Editing an antibody Fv against a MoaD family protein

An isoleucine in a loop near the C terminus stood out on the target, a MoaD family protein from Archaeoglobaceae. In the starting model, hydrophobic side chains from both antibody chains gathered around it. All structures and outcomes here came from computational prediction, and none was measured in an assay.

Target sequence: MIKVKFPSVFTQITKERKVEVENVKTVKELLDKLFERYPQLKERLIKDGEVTPFINIFVNGEDIRHLKGLDTELKDGDEVTFIPAISGG

Starting design: VH: EVQLLESGPGLVKPSQTLSLTCTVSGGSISFRNYIWSWIRQHPGKGLEWIGYIYGRTKTYYNPSLKSRVAMSVDTSKNQFSLTLSSVTAADTAVYYCARIPYLDLFIDIWGQGTLVTVSS VL: DIQMTQSPSSLSASVGDRVTIACRASQSDYGGPNWYQQKPGKAPKLLIYAIDILQSGVPSRFSGSGSGTDFTLTISSVRPEDFATYFCQQFTGSSLTFGQGTKVDIK

A model of the two together, with the target as the first chain:
């Protein structure tokens, strides 16, 4: 069971601030399941086949760019948070 | 309850450096969940963003002020600070410190504001 | 660089009037504006975030709406405590941008 937190700017798409997702082993698998559940979310997160630079993805408070990116492994109880990126960083 | 309080001199002479400190009480400065900002308001005017600290060490400033502004943090004192160099009368304003939740990007806590007058 | 333009700059209203304040962003963004209320001598207070979500404790007579680049704050029936200045605000890139403000005065 993976806990997912959304920023308030996604609320018009997800209608929820938090959801739980089962049976995912990586961040990539998590995104695939979220895009099935919320098709419009893909349009906000994916540009030119890549995750937009305007959203950061954190696992347990660590930016996945400092881990294995989309291949970052997920375990039961992990928390994944989508945070608006403040550019220039 | 978390509160923010600005402190510093209320009167600064032209060409000097304005220095302000924001003290956080009722909680700790956290860079995991929050961005910490300075905003000012000229007499009878609107709000102008000065800058913020992001991720403990990253700073971003309003381009119109970038050459004169610096911000820093002292976590042991639970404070963050602003300096603005080479001030003129145009820098007279009420200065606010502010907290911004990382997840939602709105200002959830404002300091009470402190008036800084630049006059000879 | 995103600029935010509010209109009108000021307005007069009587208690019970419907008040509408517009905010236009120079470009579309991932999120919509936040709205703040400021009374004289006080710091601003958050009213609405992410276009249309009311902050806890904000009366239901306040509402936000809009999409794209055009956004609105509405007070359905103005009360004496609502006479204040209102600001829209948005993040774009690394910049935090405010509208110039709208002063709502009693008629």
């Amino acid at each position: 069971m993976i806990k997912v937190k959304f920023p308030s700017v996604f609320t018009q798409i997800t209608k929820e601030r938090k959801v739980e997702v089962e049976n995912v082993k990586t961040v990539k698998e998590l995104l695939d399941k979220l895009f099935e559940r919320y098709p419009q979310l893909k349009e906000r997160l994916i540009k030119d086949g890549e995750v937009t630079p305007f959203i950061n993805i954190f696992v347990n408070g660590e930016d996945i760019r400092h881990l294995k990116g989309l291949d970052t492994e997920l375990k039961d109880g992990d928390e994944v948070t989508f945070i608006p990126a403040i550019s220039g960083g | 309850e978390v509160q923010l309080l600005e402190s510093g001199p209320g009167l600064v002479k032209p060409s000097q450096t304005l220095s302000l400190t924001c003290t956080v009480s009722g909680g700790s400065i956290s860079f995991r969940n929050y961005i910490w900002s300075w905003i000012r308001q000229h007499p009878g005017k609107g709000l102008e963003w000065i800058g913020y600290i992001y991720g403990r060490t990253k700073t971003y400033y309003n381009p119109s002020l970038k050459s004169r502004v610096a911000m820093s943090v002292d976590t042991s004192k639970n404070q963050f600070s602003l300096t603005l160099s080479s001030v003129t009368a145009a820098d007279t304003a009420v200065y606010y410190c502010a907290r911004i939740p990382y997840l939602d990007l709105f200002i959830d806590i404002w300091g009470q504001g402190t008036l800084v007058t630049v006059s000879s | 660089d995103i600029q935010m333009t509010q209109s009108p700059s000021s307005l007069s209203a009587s208690v019970g009037d419907r008040v509408t304040i517009a905010c236009r962003a120079s470009q579309s963004d991932y999120g919509g504006p936040n709205w703040y209320q400021q009374k004289p001598g006080k710091a601003p207070k958050l009213l609405i975030y992410a276009i249309d979500i009311l902050q806890s404790g904000v009366p239901s007579r306040f509402s936000g709406s809009g999409s794209g680049t055009d956004f609105t704050l509405t007070i359905s029936s103005v009360r004496p405590e609502d006479f204040a200045t209102y600001f829209c605000q948005q993040f774009t890139g690394s910049s935090l941008t405010f509208g110039q403000g709208t002063k709502v005065d009693i008629k």

Numbering runs sequentially along each chain rather than by an antibody scheme. Binder residues are marked VH or VL, and unmarked residues belong to the target. That isoleucine, Ile86, initially met VH Ile35, Tyr52, Tyr54 and Leu105, along with VL Phe91. Each step edited the running best, beginning with the starting design, and was compared with it.

Step 1. VH R32D with VL I53L decreased predicted affinity. VH Arg32, in CDR-H1, had made no stable target contact, while VL Ile53, in CDR-L2, had rested against Thr11. The variant could not be placed with confidence, so neither the charge reversal nor the shifted branching could be singled out. Both edits were dropped.

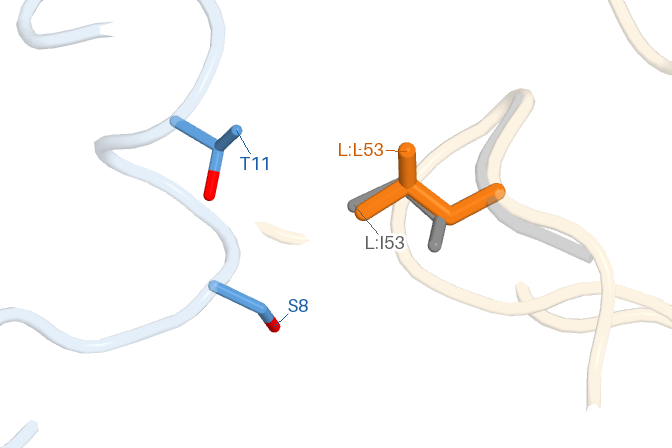
VL I53L near Ser8 and Thr11, overlaid on the earlier pose, with the old side chain in gray, the new one in orange and target residues in blue. The close-ups each come from a single predicted structure, whose polar contacts are dashed; a bond that most other predictions lack is treated as absent in the text.

Step 2. VL Y49R came out far behind in the prediction. This framework tyrosine had lain against Ser8, in a target helix, and its replacement left the binding pose uncertain. A flexible, charged chain may have been a poor substitute for a flat ring there, particularly with Arg17 nearby.

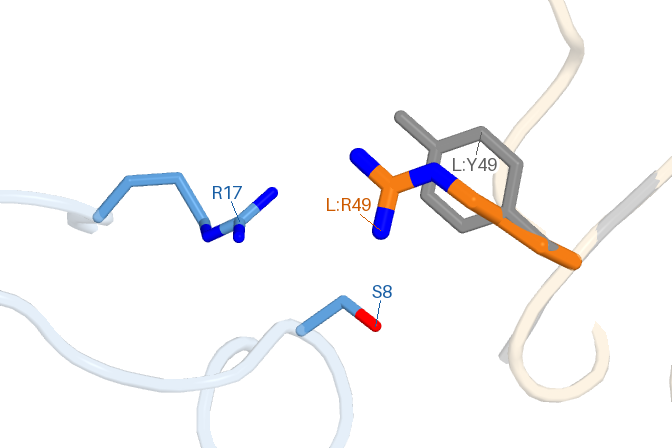
VL Y49R with Ser8 and Arg17, overlaid on the earlier pose.

Step 3. With VH L105F, predicted affinity fell sharply. The CDR-H3 leucine had fitted against Pro84 and Ile86, and no reliable pose emerged with phenylalanine. Both side chains are hydrophobic, which suggested that this spot was sensitive to size and shape.

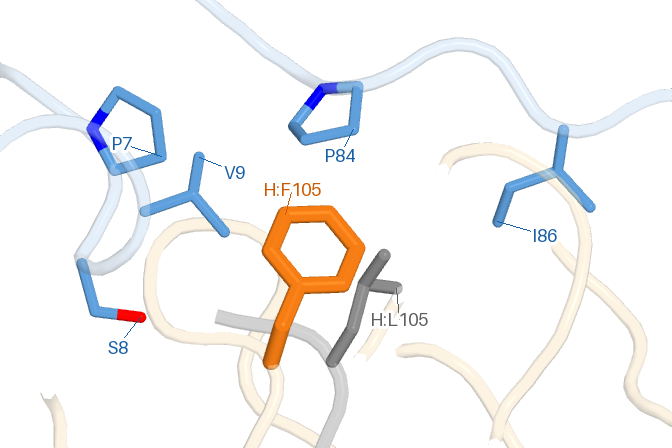
VH L105F with Pro7, Ser8, Val9, Pro84 and Ile86.

Step 4. VH L103M with VL I53L increased predicted affinity and became the running best. In CDR-H3, VH Leu103 had touched Pro7 and Ile83, whereas methionine reached Lys5, Phe6, Pro7 and Thr81, plausibly because its long, unbranched chain could lie across the strands. VL Leu53 exchanged Thr11 for Ser8 and Gln12, and the VL Ala50 backbone gained a hydrogen bond to Gln12. VH Tyr52 left Ile86, and the VL Tyr30 backbone lost its bond to Arg44. The gain belonged to the pair, though it showed that VL I53L, also present in step 1, could be accommodated.

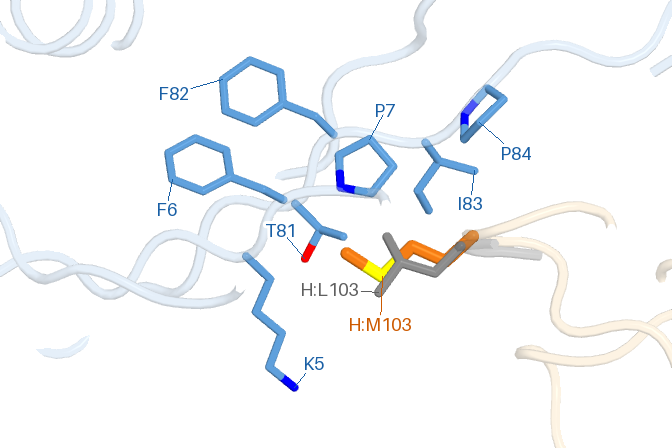
VH L103M with Lys5, Phe6, Pro7, Thr81 and Ile83.

Step 5. A large decrease in predicted affinity followed VH D104L. The CDR-H3 aspartate had hydrogen-bonded to the side chain and backbone of Ser8 and formed a salt bridge with Arg17. Leucine is similar in size but can do neither, which probably explained the lack of a dependable pose.

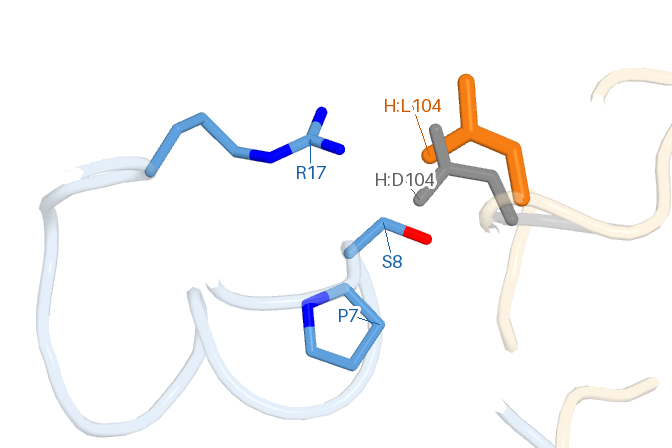
VH D104L with Pro7, Ser8 and Arg17, overlaid on the earlier pose.

Step 6. VH Y54F came out behind in the prediction. The CDR-H2 tyrosine had only grazed Ile86, whereas phenylalanine settled against it and VH Tyr52 regained its contact there. The contacts did not explain the decrease, and closer packing on Ile86 was not enough to improve the design.

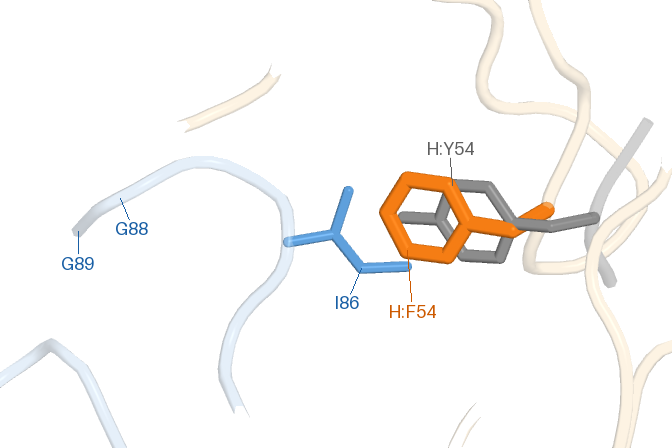
VH Y54F with Ile86, Gly88 and Gly89.

Step 7. VL Y30D decreased predicted affinity steeply. The CDR-L1 tyrosine had lain against Val9, Phe54 and Ile55 while hydrogen-bonding to the Arg44 backbone. With aspartate, the placement of the Fv became uncertain. A short, charged side chain presumably could not cover this hydrophobic patch, even with an arginine beside it.

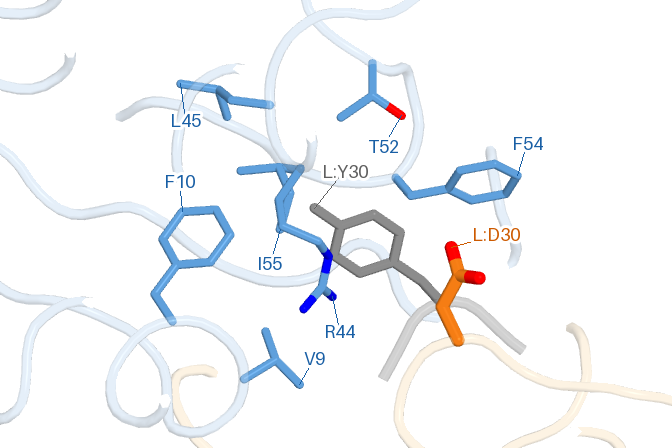
VL Y30D with Val9, Arg44, Phe54 and Ile55.

Step 8. The prediction put VH Y54H with VL A50V far behind. VH Tyr54 had been in slight contact with Ile86, while VL Ala50, in CDR-L2, had sat against Ser8 with its backbone bonded to Gln12. The variant had no trustworthy pose. Valine may have crowded the helix, or histidine may have been too polar beside Ile86, but the effects could not be separated.

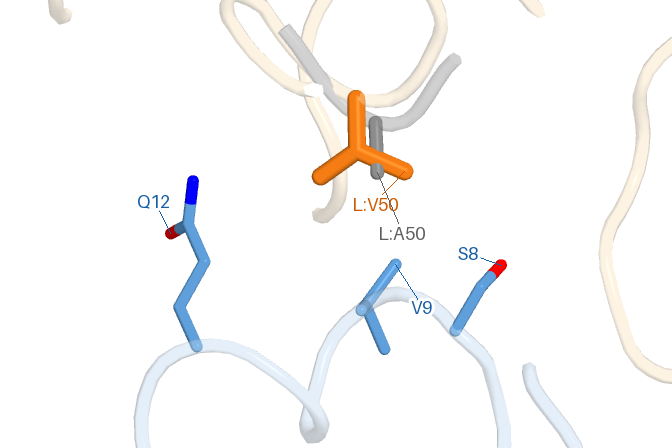
VL A50V with Ser8, Val9 and Gln12.

Step 9. VH Y102R brought a large increase in predicted affinity and was carried forward. The CDR-H3 tyrosine had packed against Ile83, while arginine only brushed Phe58, Ile83 and Pro84. Elsewhere, VL Tyr30 regained its packing and backbone hydrogen bond with Arg44. The arginine's own contacts did not account for the gain, although replacing a rigid ring with a flexible chain may have let the Fv seat better.

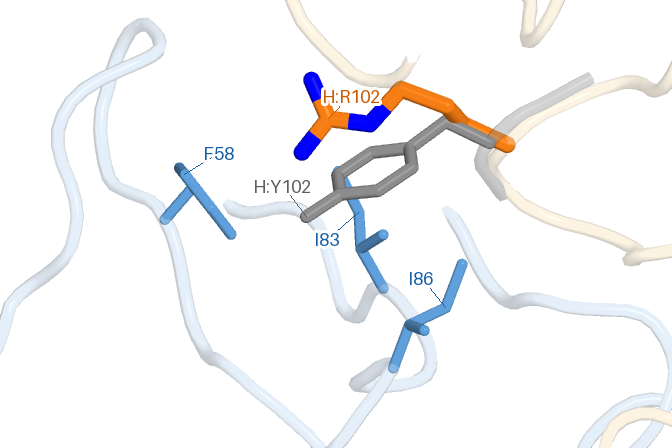
VH Y102R with Phe58, Ile83 and Ile86.

Step 10. VH D104T with VH L105I lowered predicted affinity greatly. VH Asp104 had engaged Ser8 and Arg17, VH Leu105 had met Pro84 and Ile86, and the variant gave no reliable complex. Threonine can hydrogen-bond but cannot form a salt bridge, and isoleucine branches closer to the backbone than leucine. Either change could have disturbed CDR-H3.

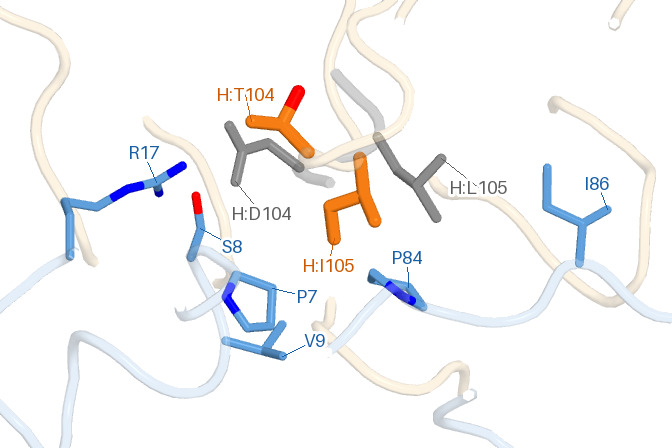
VH D104T and L105I with Ser8, Arg17, Pro84 and Ile86, overlaid on the earlier pose.

Step 11. VH M103L with VL G31T left predicted affinity about level, and the running best was retained. Leucine kept Pro7 but gave up the methionine's contacts with Lys5, Phe6 and Thr81, and the VL Ala50 bond to Gln12 disappeared. In CDR-L1, VL Gly31 had only skimmed Val9 and Arg44, whereas threonine packed against Val9 and Pro84. A loss on one chain may have offset a gain on the other.

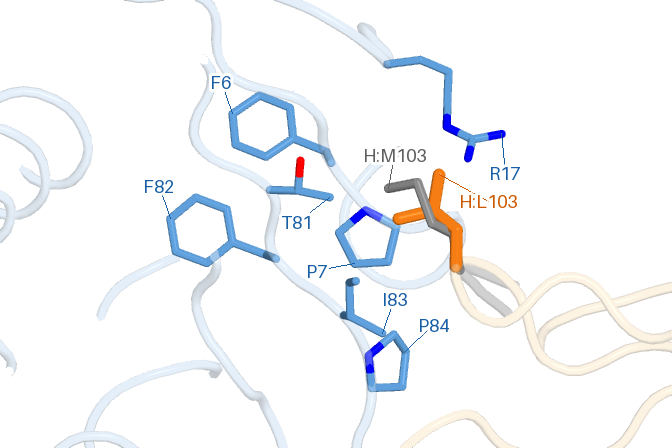
VH M103L with Phe6, Pro7, Thr81 and Ile83.

Step 12. VH D104Q with VL G31W finished far behind in the prediction. The edits removed the charge that had paired with Arg17 and put a bulky ring where glycine had lightly met Val9 and Arg44. No pose could be assigned confidently. Given step 5, losing the aspartate might have been sufficient, so little could be concluded about tryptophan.

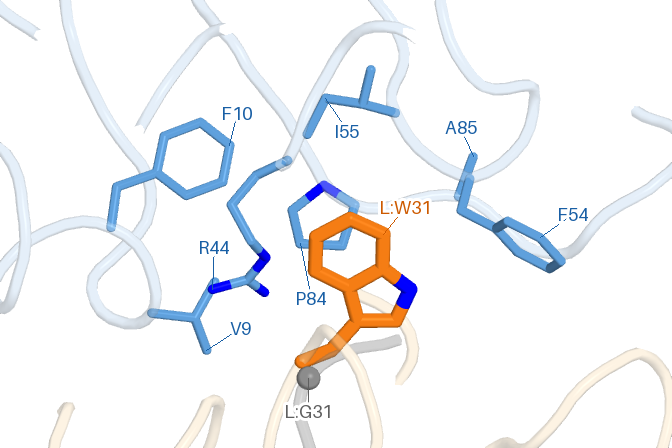
VL G31W with Val9, Arg44, Phe54 and Pro84.

Step 13. Predicted affinity decreased with VL G93H. The CDR-L3 glycine had hardly reached Ile86, while histidine packed against Phe54 and made a backbone-to-backbone hydrogen bond with Ser87. VH Arg102 also gained packing on Ile83 and Ile86 and a bond to the Pro84 backbone. However, VL Tyr30 lost Val9 and its hydrogen bonds with Arg44, which may have outweighed the additions.

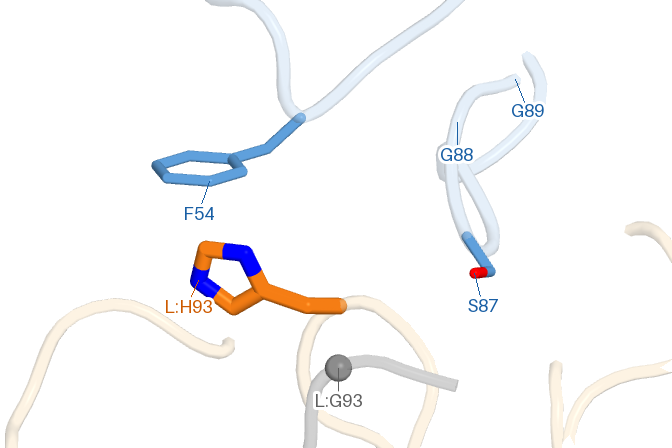
VL G93H with Phe54, Ser87, Gly88 and Gly89.

Step 14. VH L105F with VL S94A came out far behind in the prediction. This time phenylalanine was modelled against Pro84 and Ile86, as leucine had been. In CDR-L3, alanine lost the serine's faint contacts with Ile86 and Ser87. VL Ile51 gained Gln12, but VL Tyr30 lost Ile55 and its hydrogen bonds with Arg44. Together with step 3, this suggested that the larger ring shifted the Fv, although VL S94A may have contributed.

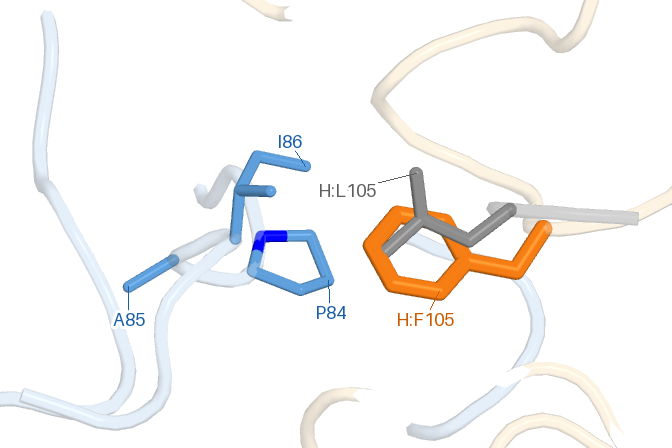
VH L105F with Pro84, Ala85 and Ile86.

Step 15. VH F106M with VL G31Y came out ahead in the prediction and became the running best. In CDR-H3, VH Phe106 had just reached Ser8, and methionine made no lasting contact. In place of the glycine's slight contacts, VL Tyr31 packed against Phe54, Pro84 and Ile86 and hydrogen-bonded to the backbones of Phe54 and Ala85. A ring tipped with a hydroxyl suited this mix of nonpolar surface and exposed backbone, making it the likelier contributor, though it was not tested alone. VH Ile35 gained Ile86, VL Asp52 gained Gln12, and VH Met103 formed a backbone-to-backbone bond with Ser8. Meanwhile, VH Tyr54 left Ile86, VH Asp104 lost its bond to the Ser8 backbone, and VL Ala50 lost its bond to Gln12.

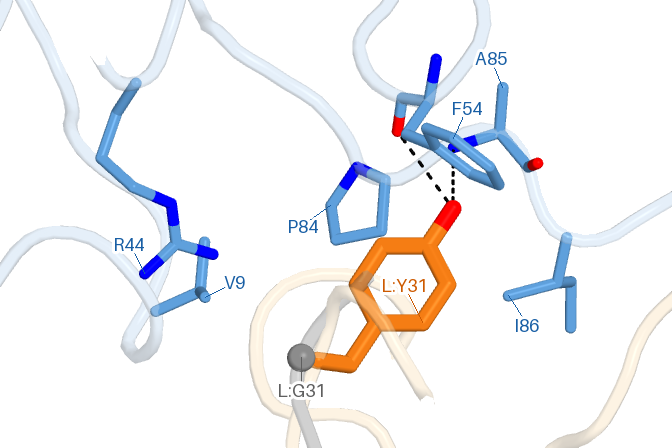
VL G31Y with Phe54, Pro84, Ala85 and Ile86.

Step 16. VH Y54S with VH M103D decreased predicted affinity by a wide margin. Serine lost the tyrosine's contact with Ser87. Aspartate kept the backbone bond with Ser8 and formed a salt bridge with Arg17, but surrendered the methionine's packing on Lys5, Phe6, Pro7, Thr81 and Ile83. VH Asp104 also lost its hydrogen bond to Ser8, and VL Leu53 left Thr11. The new salt bridge apparently could not compensate for these combined losses.

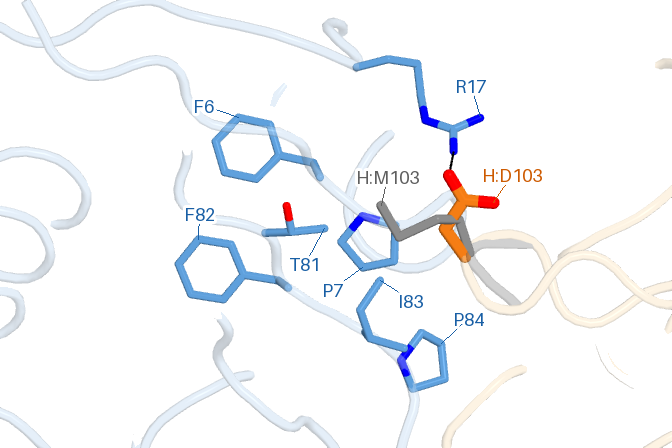
VH M103D with Phe6, Pro7, Arg17, Thr81 and Ile83.

The best design overall came from step 15 and carried VH Y102R, L103M and F106M with VL G31Y and I53L. Its interface was modelled confidently, and its predicted affinity was far above that of the starting design.

Final design: VH: EVQLLESGPGLVKPSQTLSLTCTVSGGSISFRNYIWSWIRQHPGKGLEWIGYIYGRTKTYYNPSLKSRVAMSVDTSKNQFSLTLSSVTAADTAVYYCARIPRMDLMIDIWGQGTLVTVSS VL: DIQMTQSPSSLSASVGDRVTIACRASQSDYYGPNWYQQKPGKAPKLLIYAIDLLQSGVPSRFSGSGSGTDFTLTISSVRPEDFATYFCQQFTGSSLTFGQGTKVDIK

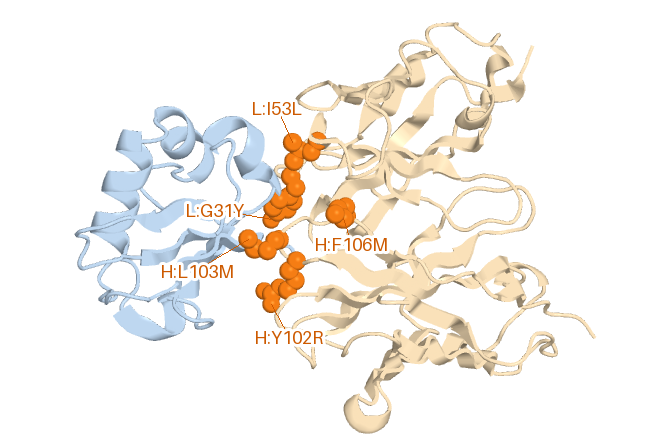
The whole final complex, with the target in pale blue, the binder in pale orange and side chains that differ from the start as orange spheres.

Against this target, the predictions favored an interface carried by CDR-H3 and CDR-L1. In CDR-H3, they favored aspartate at VH 104 to engage Ser8 and Arg17, leucine at VH 105 against Pro84 and Ile86, and flexible arginine over tyrosine at VH 102. A nonpolar chain suited VH 103 beside Pro7, with methionine reaching furthest. In CDR-L1, they favored tyrosine at VL 30 for Val9, Phe54, Ile55 and the Arg44 backbone and, less certainly, at VL 31 for the surface from Pro84 to Ile86. Tyrosine was also preferred at VL 49 and VH 54. The predictions argued against neutral replacements for VH Asp104, a ring at VH 105, a short acid on the hydrophobic patches, and new contacts gained at the expense of VL Tyr30's hold on Arg44.